# Interface mutations in a minibinder against an HxlR-type helix-turn-helix protein

The target was an HTH hxlR-type domain-containing protein from Bacteroidota, and the sequence used may represent a single domain of it.

Target sequence: MALRKENSTNSINYKIISDCSDLVYAIAIFGGRWKVLILRELEEGKMRFTELKNAMPKITERILSLQLKELEYHGLISRTLHSSVPPKVEYELTEIGIELIPIWETLSSWGSKHRKLNQLT

Starting minibinder, 75 residues: SEAAFRRVYEEFKRVYEALIGDLSDDDEDGEGDAALRAFAESKGLADDDHYSFIYILADPDKAEARFEEYLRARQ

Here is the predicted structure of the unmutated complex.
């Protein structure tokens, strides 16, 4: 059962994590189009907020910030604040975040196969 | 100055908090964020400051500590 009427990934994540199977837990942690896209962009190395925003032009600044906060909270990315005016912020995958790379590659392969099967209808 | 920067943060926070109940799942058009963008522009707030304020305010329990950390990094 979703809190906040399934309008917010954040409230679903809080509720599901405490009571679910490991698979459901994993999906709650990285699930959603924006989280997967952010994690994939970071495969190439550290990125600043503006670089992530430019790579995903349809996401708003507010939603990108919220997604990054959730990914950091769950330990999939780290955020480094550098002293300057204004301070500079960089994001990168953590060790556990890097472990997702082969997993979403496998999922992407399955998605490609399924998409082709649907085109035959 | 530091005091002026704190005032801009507090004003940004008020605009942010006024919007939080009206947020939409449809993030793609960006119209829900126009007030935050307009405020940031009106104050000449650097893009990195604007984005970091959003990050800070997204976690209200930690917001004050994170703002103080951010302010210390401003040098």
């Amino acid at each position: 059962m979703a809190l906040r009427k399934e309008n917010s990934t954040n409230s679903i994540n809080y509720k599901i994590i405490s009571d679910c199977s490991d698979l459901v837990y994993a999906i709650a942690i990285f699930g959603g189009r924006w989280k997967v896209l952010i994690l994939r962009e970071l495969e190439e190395g550290k990125m600043r907020f503006t670089e992530l925003k430019n790579a995903m032009p349809k996401i708003t600044e507010r939603i990108l910030s919220l997604q990054l906060k959730e990914l950091e909270y769950h330990g999939l990315i780290s955020r480094t604040l550098h002293s300057s005016v204004p301070p500079k912020v960089e994001y990168e995958l953590t060790e556990i975040g890097i472990e997702l790379i082969p997993i979403w590659e496998t999922l992407s392969s399955w998605g490609s196969k399924h998409r082709k099967l649907n085109q035959l209808t | 100055s530091e005091a002026a920067f704190r005032r801009v943060y507090e004003e940004f926070k008020r605009v942010y908090e006024a919007l939080i109940g009206d947020l939409s799942d449809d993030d793609e058009d960006g119209e829900g964020d126009a007030a935050l963008r307009a405020f940031a522009e009106s104050k000449g707030l650097a893009d990195d400051d604007h984005y970091s304020f959003i990050y800070i305010l997204a976690d209200p329990d930690k917001a004050e500590a994170r703002f103080e950390e951010y302010l210390r990094a401003r040098q």

The site on the target comprised a helical stretch carrying E61, R62, S65, L66, K69 and E72, strands bearing R79, L81 and Y91, and a loop from S83 to P87. All structures and binding effects described here came from computational prediction, and none from measurement. Each candidate was made from the best design so far, the incumbent, and compared with it. Mutated positions always belong to the binder.

## R66->E

R66, in binder helix 4, had no persistent contact with the target. With glutamate in its place, predicted affinity improved over the starting design, and the candidate became the incumbent. E66 formed a salt bridge with target K69, while binder S52 gained a hydrogen bond to target R79. Reversing the charge probably turned an unhelpful neighbour of the lysine into a partner.

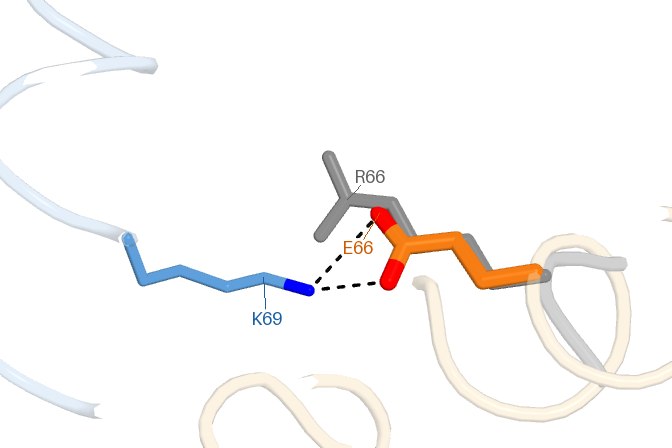
R66->E is shown beside target K69, with the old side chain in gray, the new one in orange and the target residue in blue. Only one of the repeated predictions is pictured each time, with dashes for its possible hydrogen bonds; some don't hold up in repeat predictions, and the text doesn't count them.

## Y55->E

Y55, in helix 3, lay against target L68, K69 and R79 and hydrogen-bonded to E72. In predicted binding, the advantage went to the incumbent. E55 made a salt bridge with target R79 and a hydrogen bond to Y91, but gave up the other tyrosine contacts. A well-paired charge apparently could not replace the broad surface of the ring and its hydroxyl group.

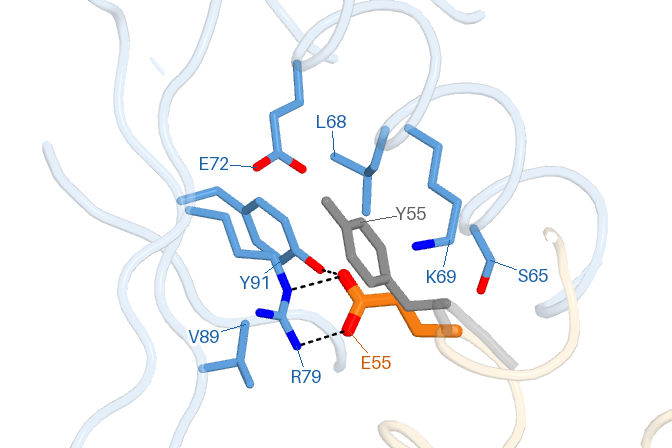
Y55->E is shown among target residues including L68, K69, E72, R79 and Y91.

## D33->Q

D33, in helix 2, rested against target T60 and E61 and hydrogen-bonded to the backbone of E61 and R62. Set against the incumbent, the glutamine candidate showed inferior predicted binding. Q33 only grazed T60 and E61, and a new salt bridge between binder D25 and target R62 did not compensate. The short carboxylate probably suited the backbone amides at the start of the target helix, despite the like charge of E61.

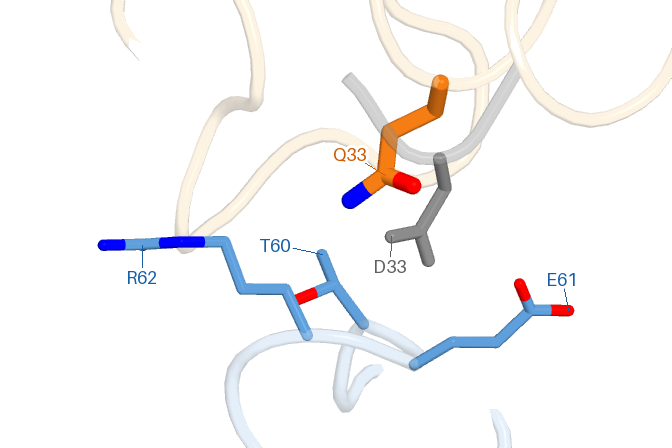
D33->Q is shown with target T60, E61 and R62.

## I54->L

I54, in helix 3, contacted target S65. With leucine, computed affinity improved over the incumbent, and the mutation was carried forward. L54 lay against target E61 instead, while binder L23 lost its contact with R62. Moving the side-chain branch farther from the backbone may have improved the fit or favored the helix, although the contacts alone did not explain the gain.

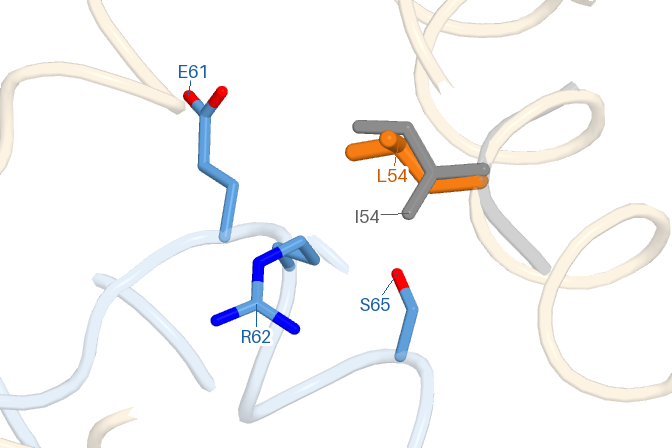
I54->L is shown with target E61, R62 and S65.

## D48->E

D48, in helix 3, formed a salt bridge with target R48 and touched P86. The predicted comparison with the incumbent was a tie, and the candidate was set aside. E48 kept both interactions, suggesting that this position had room for an extra methylene group but drew no benefit from it.

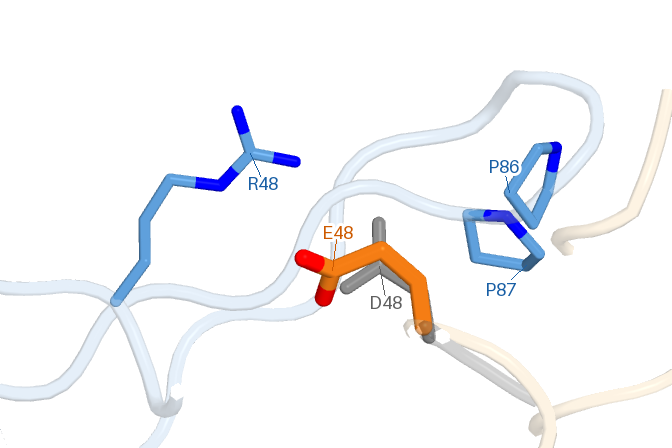
D48->E is shown with target R48, P86 and P87.

## I20->F, G30->P and D48->E

I20, in helix 1, contacted target R62; G30, in helix 2, skimmed T60; and D48 engaged R48 and P86. Compared with the incumbent, this candidate was predicted to be the superior binder, and all three mutations were kept.

F20 remained against target R62, P30 stayed marginal, and E48 kept P86 but lost the salt bridge. In the binder loop, L23 regained R62, D27 made a backbone hydrogen bond to it, and D25 reached target L66. The aromatic ring and the rigid proline may have helped organize this loop. D48->E had been neutral alone, but neither of the other mutations was isolated.

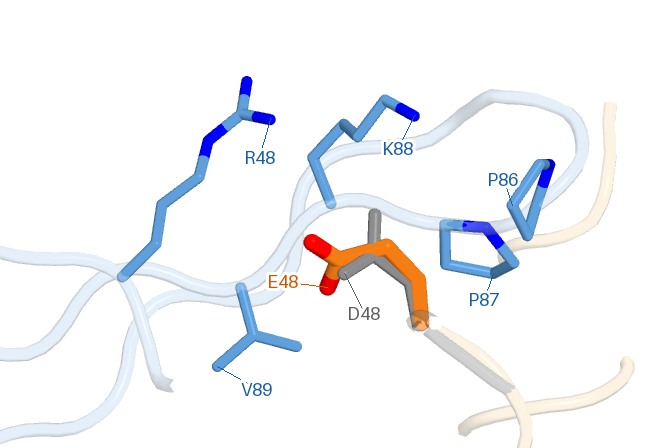
D48->E is shown with target R48 and P86 through V89.

## L23->F

L23, in the loop after helix 1, lay against target R62. With phenylalanine, predicted affinity fell far below that of the incumbent. F23 scarcely reached R62, and the binder shifted on the target. The larger, flatter side chain probably could not fit where leucine had.

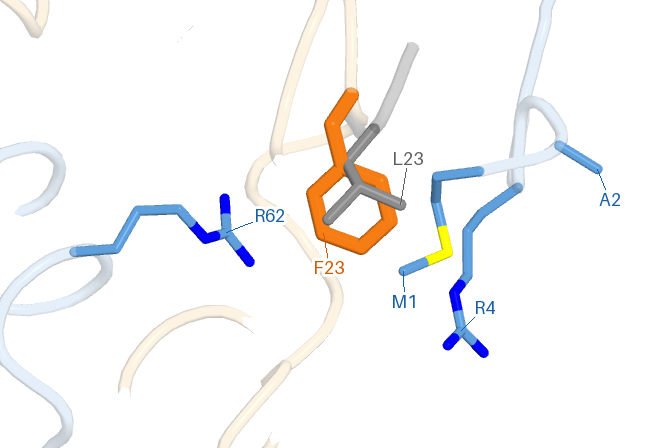
L23->F is shown with target M1, A2, R4 and R62, with the old binder laid onto the new pose.

## R37->H

R37, in helix 2, formed a salt bridge with target E61. Modelled binding gave neither design the advantage, so arginine stayed. H37 hydrogen-bonded to the same glutamate, and binder D33 also gained packing against it. A polar partner for E61 thus seemed sufficient, even without the salt bridge.

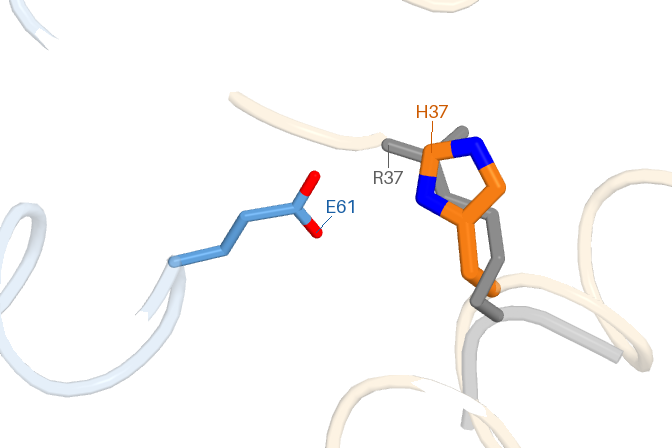
R37->H is shown with target E61.

## L23->R, E48->M and Y55->Q

L23 contacted target R62, E48 touched P86, and Y55 spanned K69, E72 and R79. Set against the incumbent, the candidate proved far inferior in predicted binding. R23 made little contact with R62, M48 kept P86, and Q55 held a backbone hydrogen bond to K69 but otherwise engaged only target Y91. Placing arginine beside arginine and removing the tyrosine ring were both plausible costs, though their shares could not be separated.

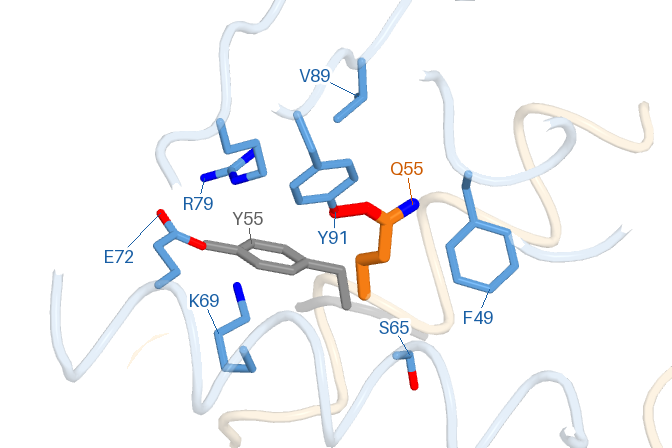
Y55->Q is shown among target residues including K69, E72, R79 and Y91.

## D25->L, D33->E and L54->E

Loop residue D25 touched target L66, D33 bonded to the backbone of E61 and R62, and L54 lay against E61. Predicted affinity dropped sharply relative to the incumbent. The candidate could not be placed reliably, leaving its contacts unknown. Lengthening one acid and adding another near target E61 may have caused repulsion, but no mutation could be singled out.

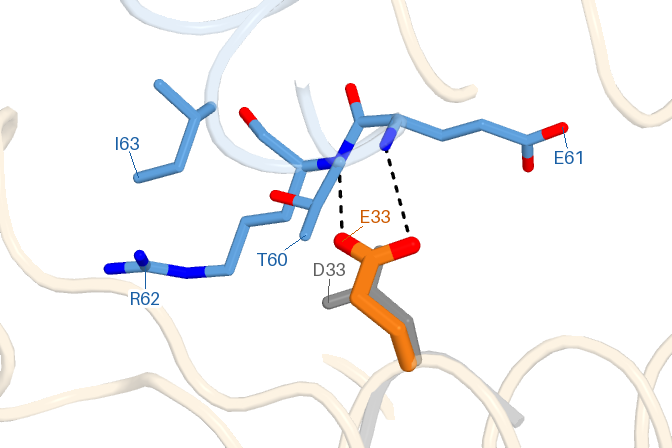
D33->E is shown with target T60, E61, R62 and I63.

## D26->A

D26, in the loop before helix 2, only brushed target N10 and I63. The candidate tied with the incumbent in computed binding and was not adopted. A26 remained at the fringe of I63, suggesting that the carboxylate had contributed little.

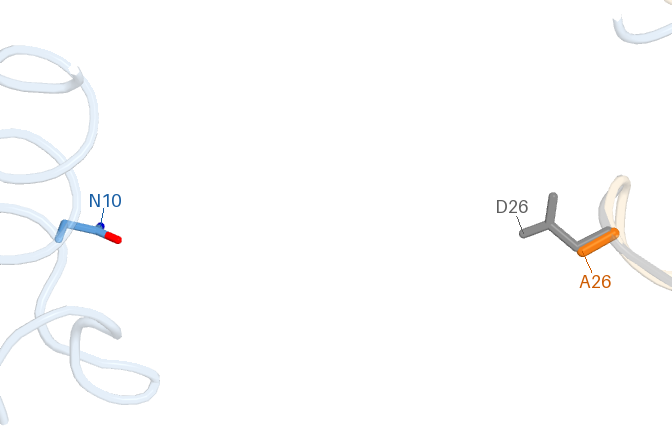
D26->A is shown with target N10.

## D22->A, L23->F and D33->I

Loop residue D22 grazed target K5, L23 contacted R62, and D33 bonded to the backbone of E61 and R62. Beside the incumbent, the candidate's predicted binding was far inferior, and no dependable arrangement of the complex emerged. L23->F had already been very costly alone, and an isoleucine side chain cannot accept hydrogen bonds, so both may have contributed.

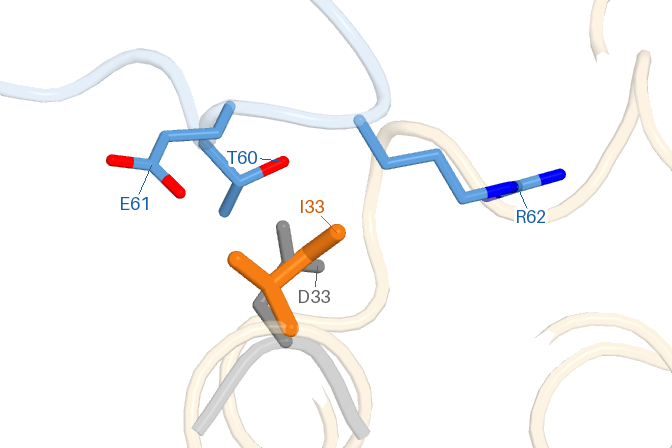
D33->I is shown with target T60, E61 and R62, with the candidate laid onto the earlier design's pose.

## R74->A

R74, in the binder's C-terminal tail, rested on target P87. Predicted affinity was retained with alanine, and the incumbent stayed in place. A74 still met P87, so this contact probably depended on atoms near the backbone and had little need of the charged tip.

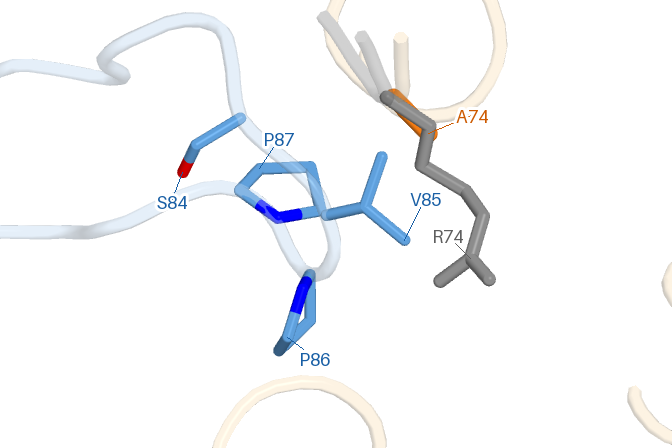
R74->A is shown with target S84, V85, P86 and P87.

## D33->S, A46->L and L54->H

D33 engaged target T60 through R62, loop residue A46 touched P86, and L54 contacted E61. The predicted advantage went to the incumbent by a wide margin. The candidate's position was too uncertain for contacts to be read. Altering two neighbours of target E61 while adding bulk near P86 may have disturbed both areas at once.

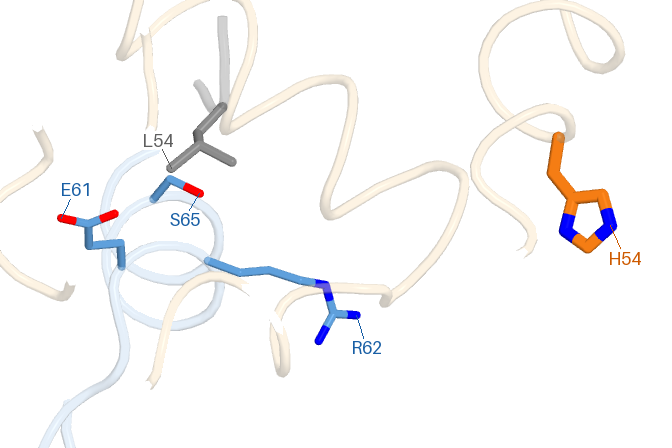
L54->H is shown with target E61, R62 and S65, with the candidate superimposed on the earlier design's pose.

## D25->W, A58->L and Y70->F

D25 touched target L66; A58, in helix 3, sat against L66 and K69; and Y70, in helix 4, covered L81 and P87. Set against the incumbent, the candidate was predicted to bind far less well, and it had no trustworthy binding geometry. Two enlarged side chains may have crowded target L66, although a cost from losing the tyrosine hydroxyl could not be excluded.

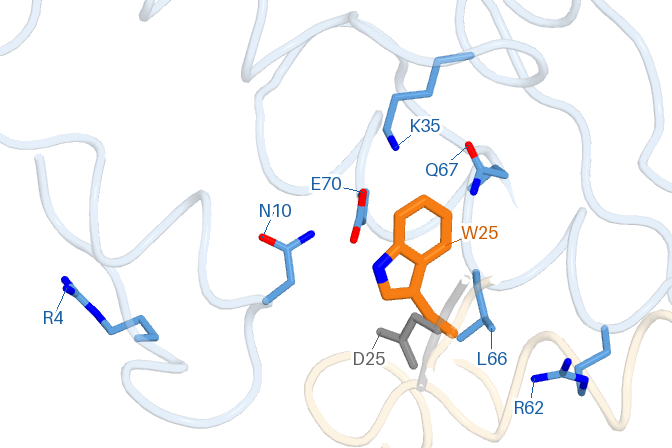
D25->W is shown among target residues including R62, L66, Q67 and E70.

## G21->S, E66->D and A73->L

Loop residue G21 skimmed target K5, and E66 paired with K69. A73, in helix 4, nestled against target L81 and P87 and shared a backbone-to-backbone hydrogen bond with S84. Computed affinity diminished relative to the incumbent. S21 had no lasting contact, D66 kept the salt bridge, and L73 retained only L81. Leucine may have been too large to let the backbones meet, though it was not tested alone.

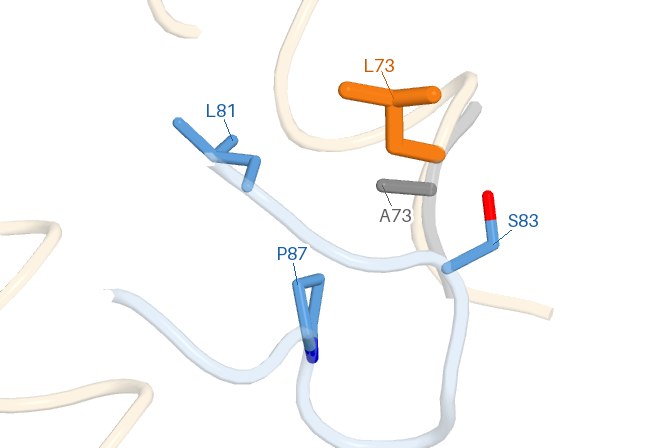
A73->L is shown with target L81, S83 and P87.

## S24->P, D26->E and H50->Y

Loop residue S24 made a backbone hydrogen bond to target R62, D26 brushed N10 and I63, and H50, in helix 3, hydrogen-bonded to E61. Predicted binding was a tie, and the incumbent was kept. Y50 preserved the bond to E61, but P24 hardly met R62, E26 approached the like charge of target E70, and binder D33 lost its bonds to the target backbone. The contacts did not explain why these changes were tolerated.

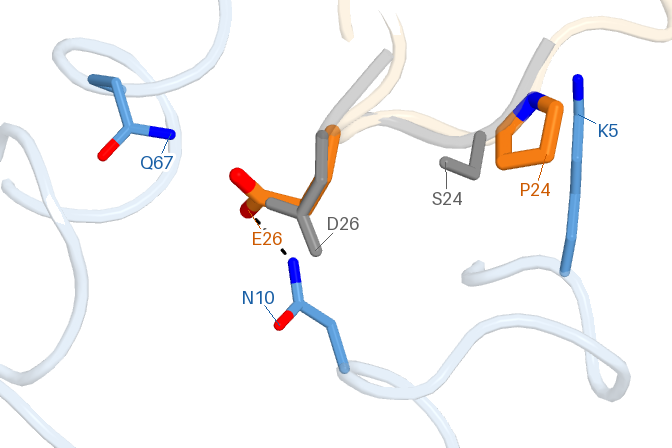
D26->E and S24->P are shown with target K5, N10 and Q67.

## The final design and what the predictions favored

The best design overall carried I20->F, G30->P, D48->E, I54->L and R66->E. Its predicted binding was far better than that of the starting design, and its interface was modelled with confidence.

Final sequence: SEAAFRRVYEEFKRVYEALFGDLSDDDEDPEGDAALRAFAESKGLADEDHYSFLYILADPDKAEAEFEEYLRARQ

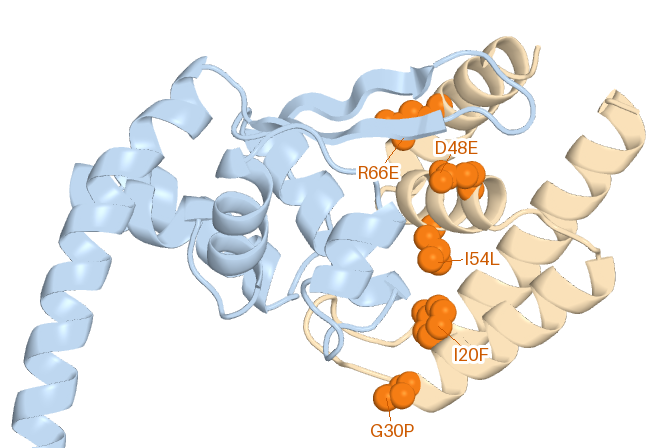
The final complex is shown with the target in pale blue, the binder in pale orange and the side chains that differ from the start as orange spheres.

Around target E61 and R62, the predictions favored closely fitted hydrophobic side chains alongside polar partners. On the binder, this meant leucine at 23 and 54, with F20 and P30 supported only as part of a combination. Aspartate was preferred at 33: every candidate that replaced it fared worse, although only glutamine was tested alone and one candidate lost its bonds to the target backbone without a net penalty.

Around target K69 and R79, the predictions favored tyrosine at binder position 55 and an acid at 66. Binder Y70 and A73 covered target L81 and P87, with A73 and Q75 pairing with the backbone of S84. Binder positions 26 and 74 tolerated alanine, 37 accepted another hydrogen-bond donor, and 48 took either acid.

The clearest changes to avoid were phenylalanine at binder position 23, glutamine at 33 and glutamate at 55. Combined mutations also argued, less directly, against enlarging the binder's alanines at 46, 58 and 73, where a small side chain probably allowed the two proteins to approach closely.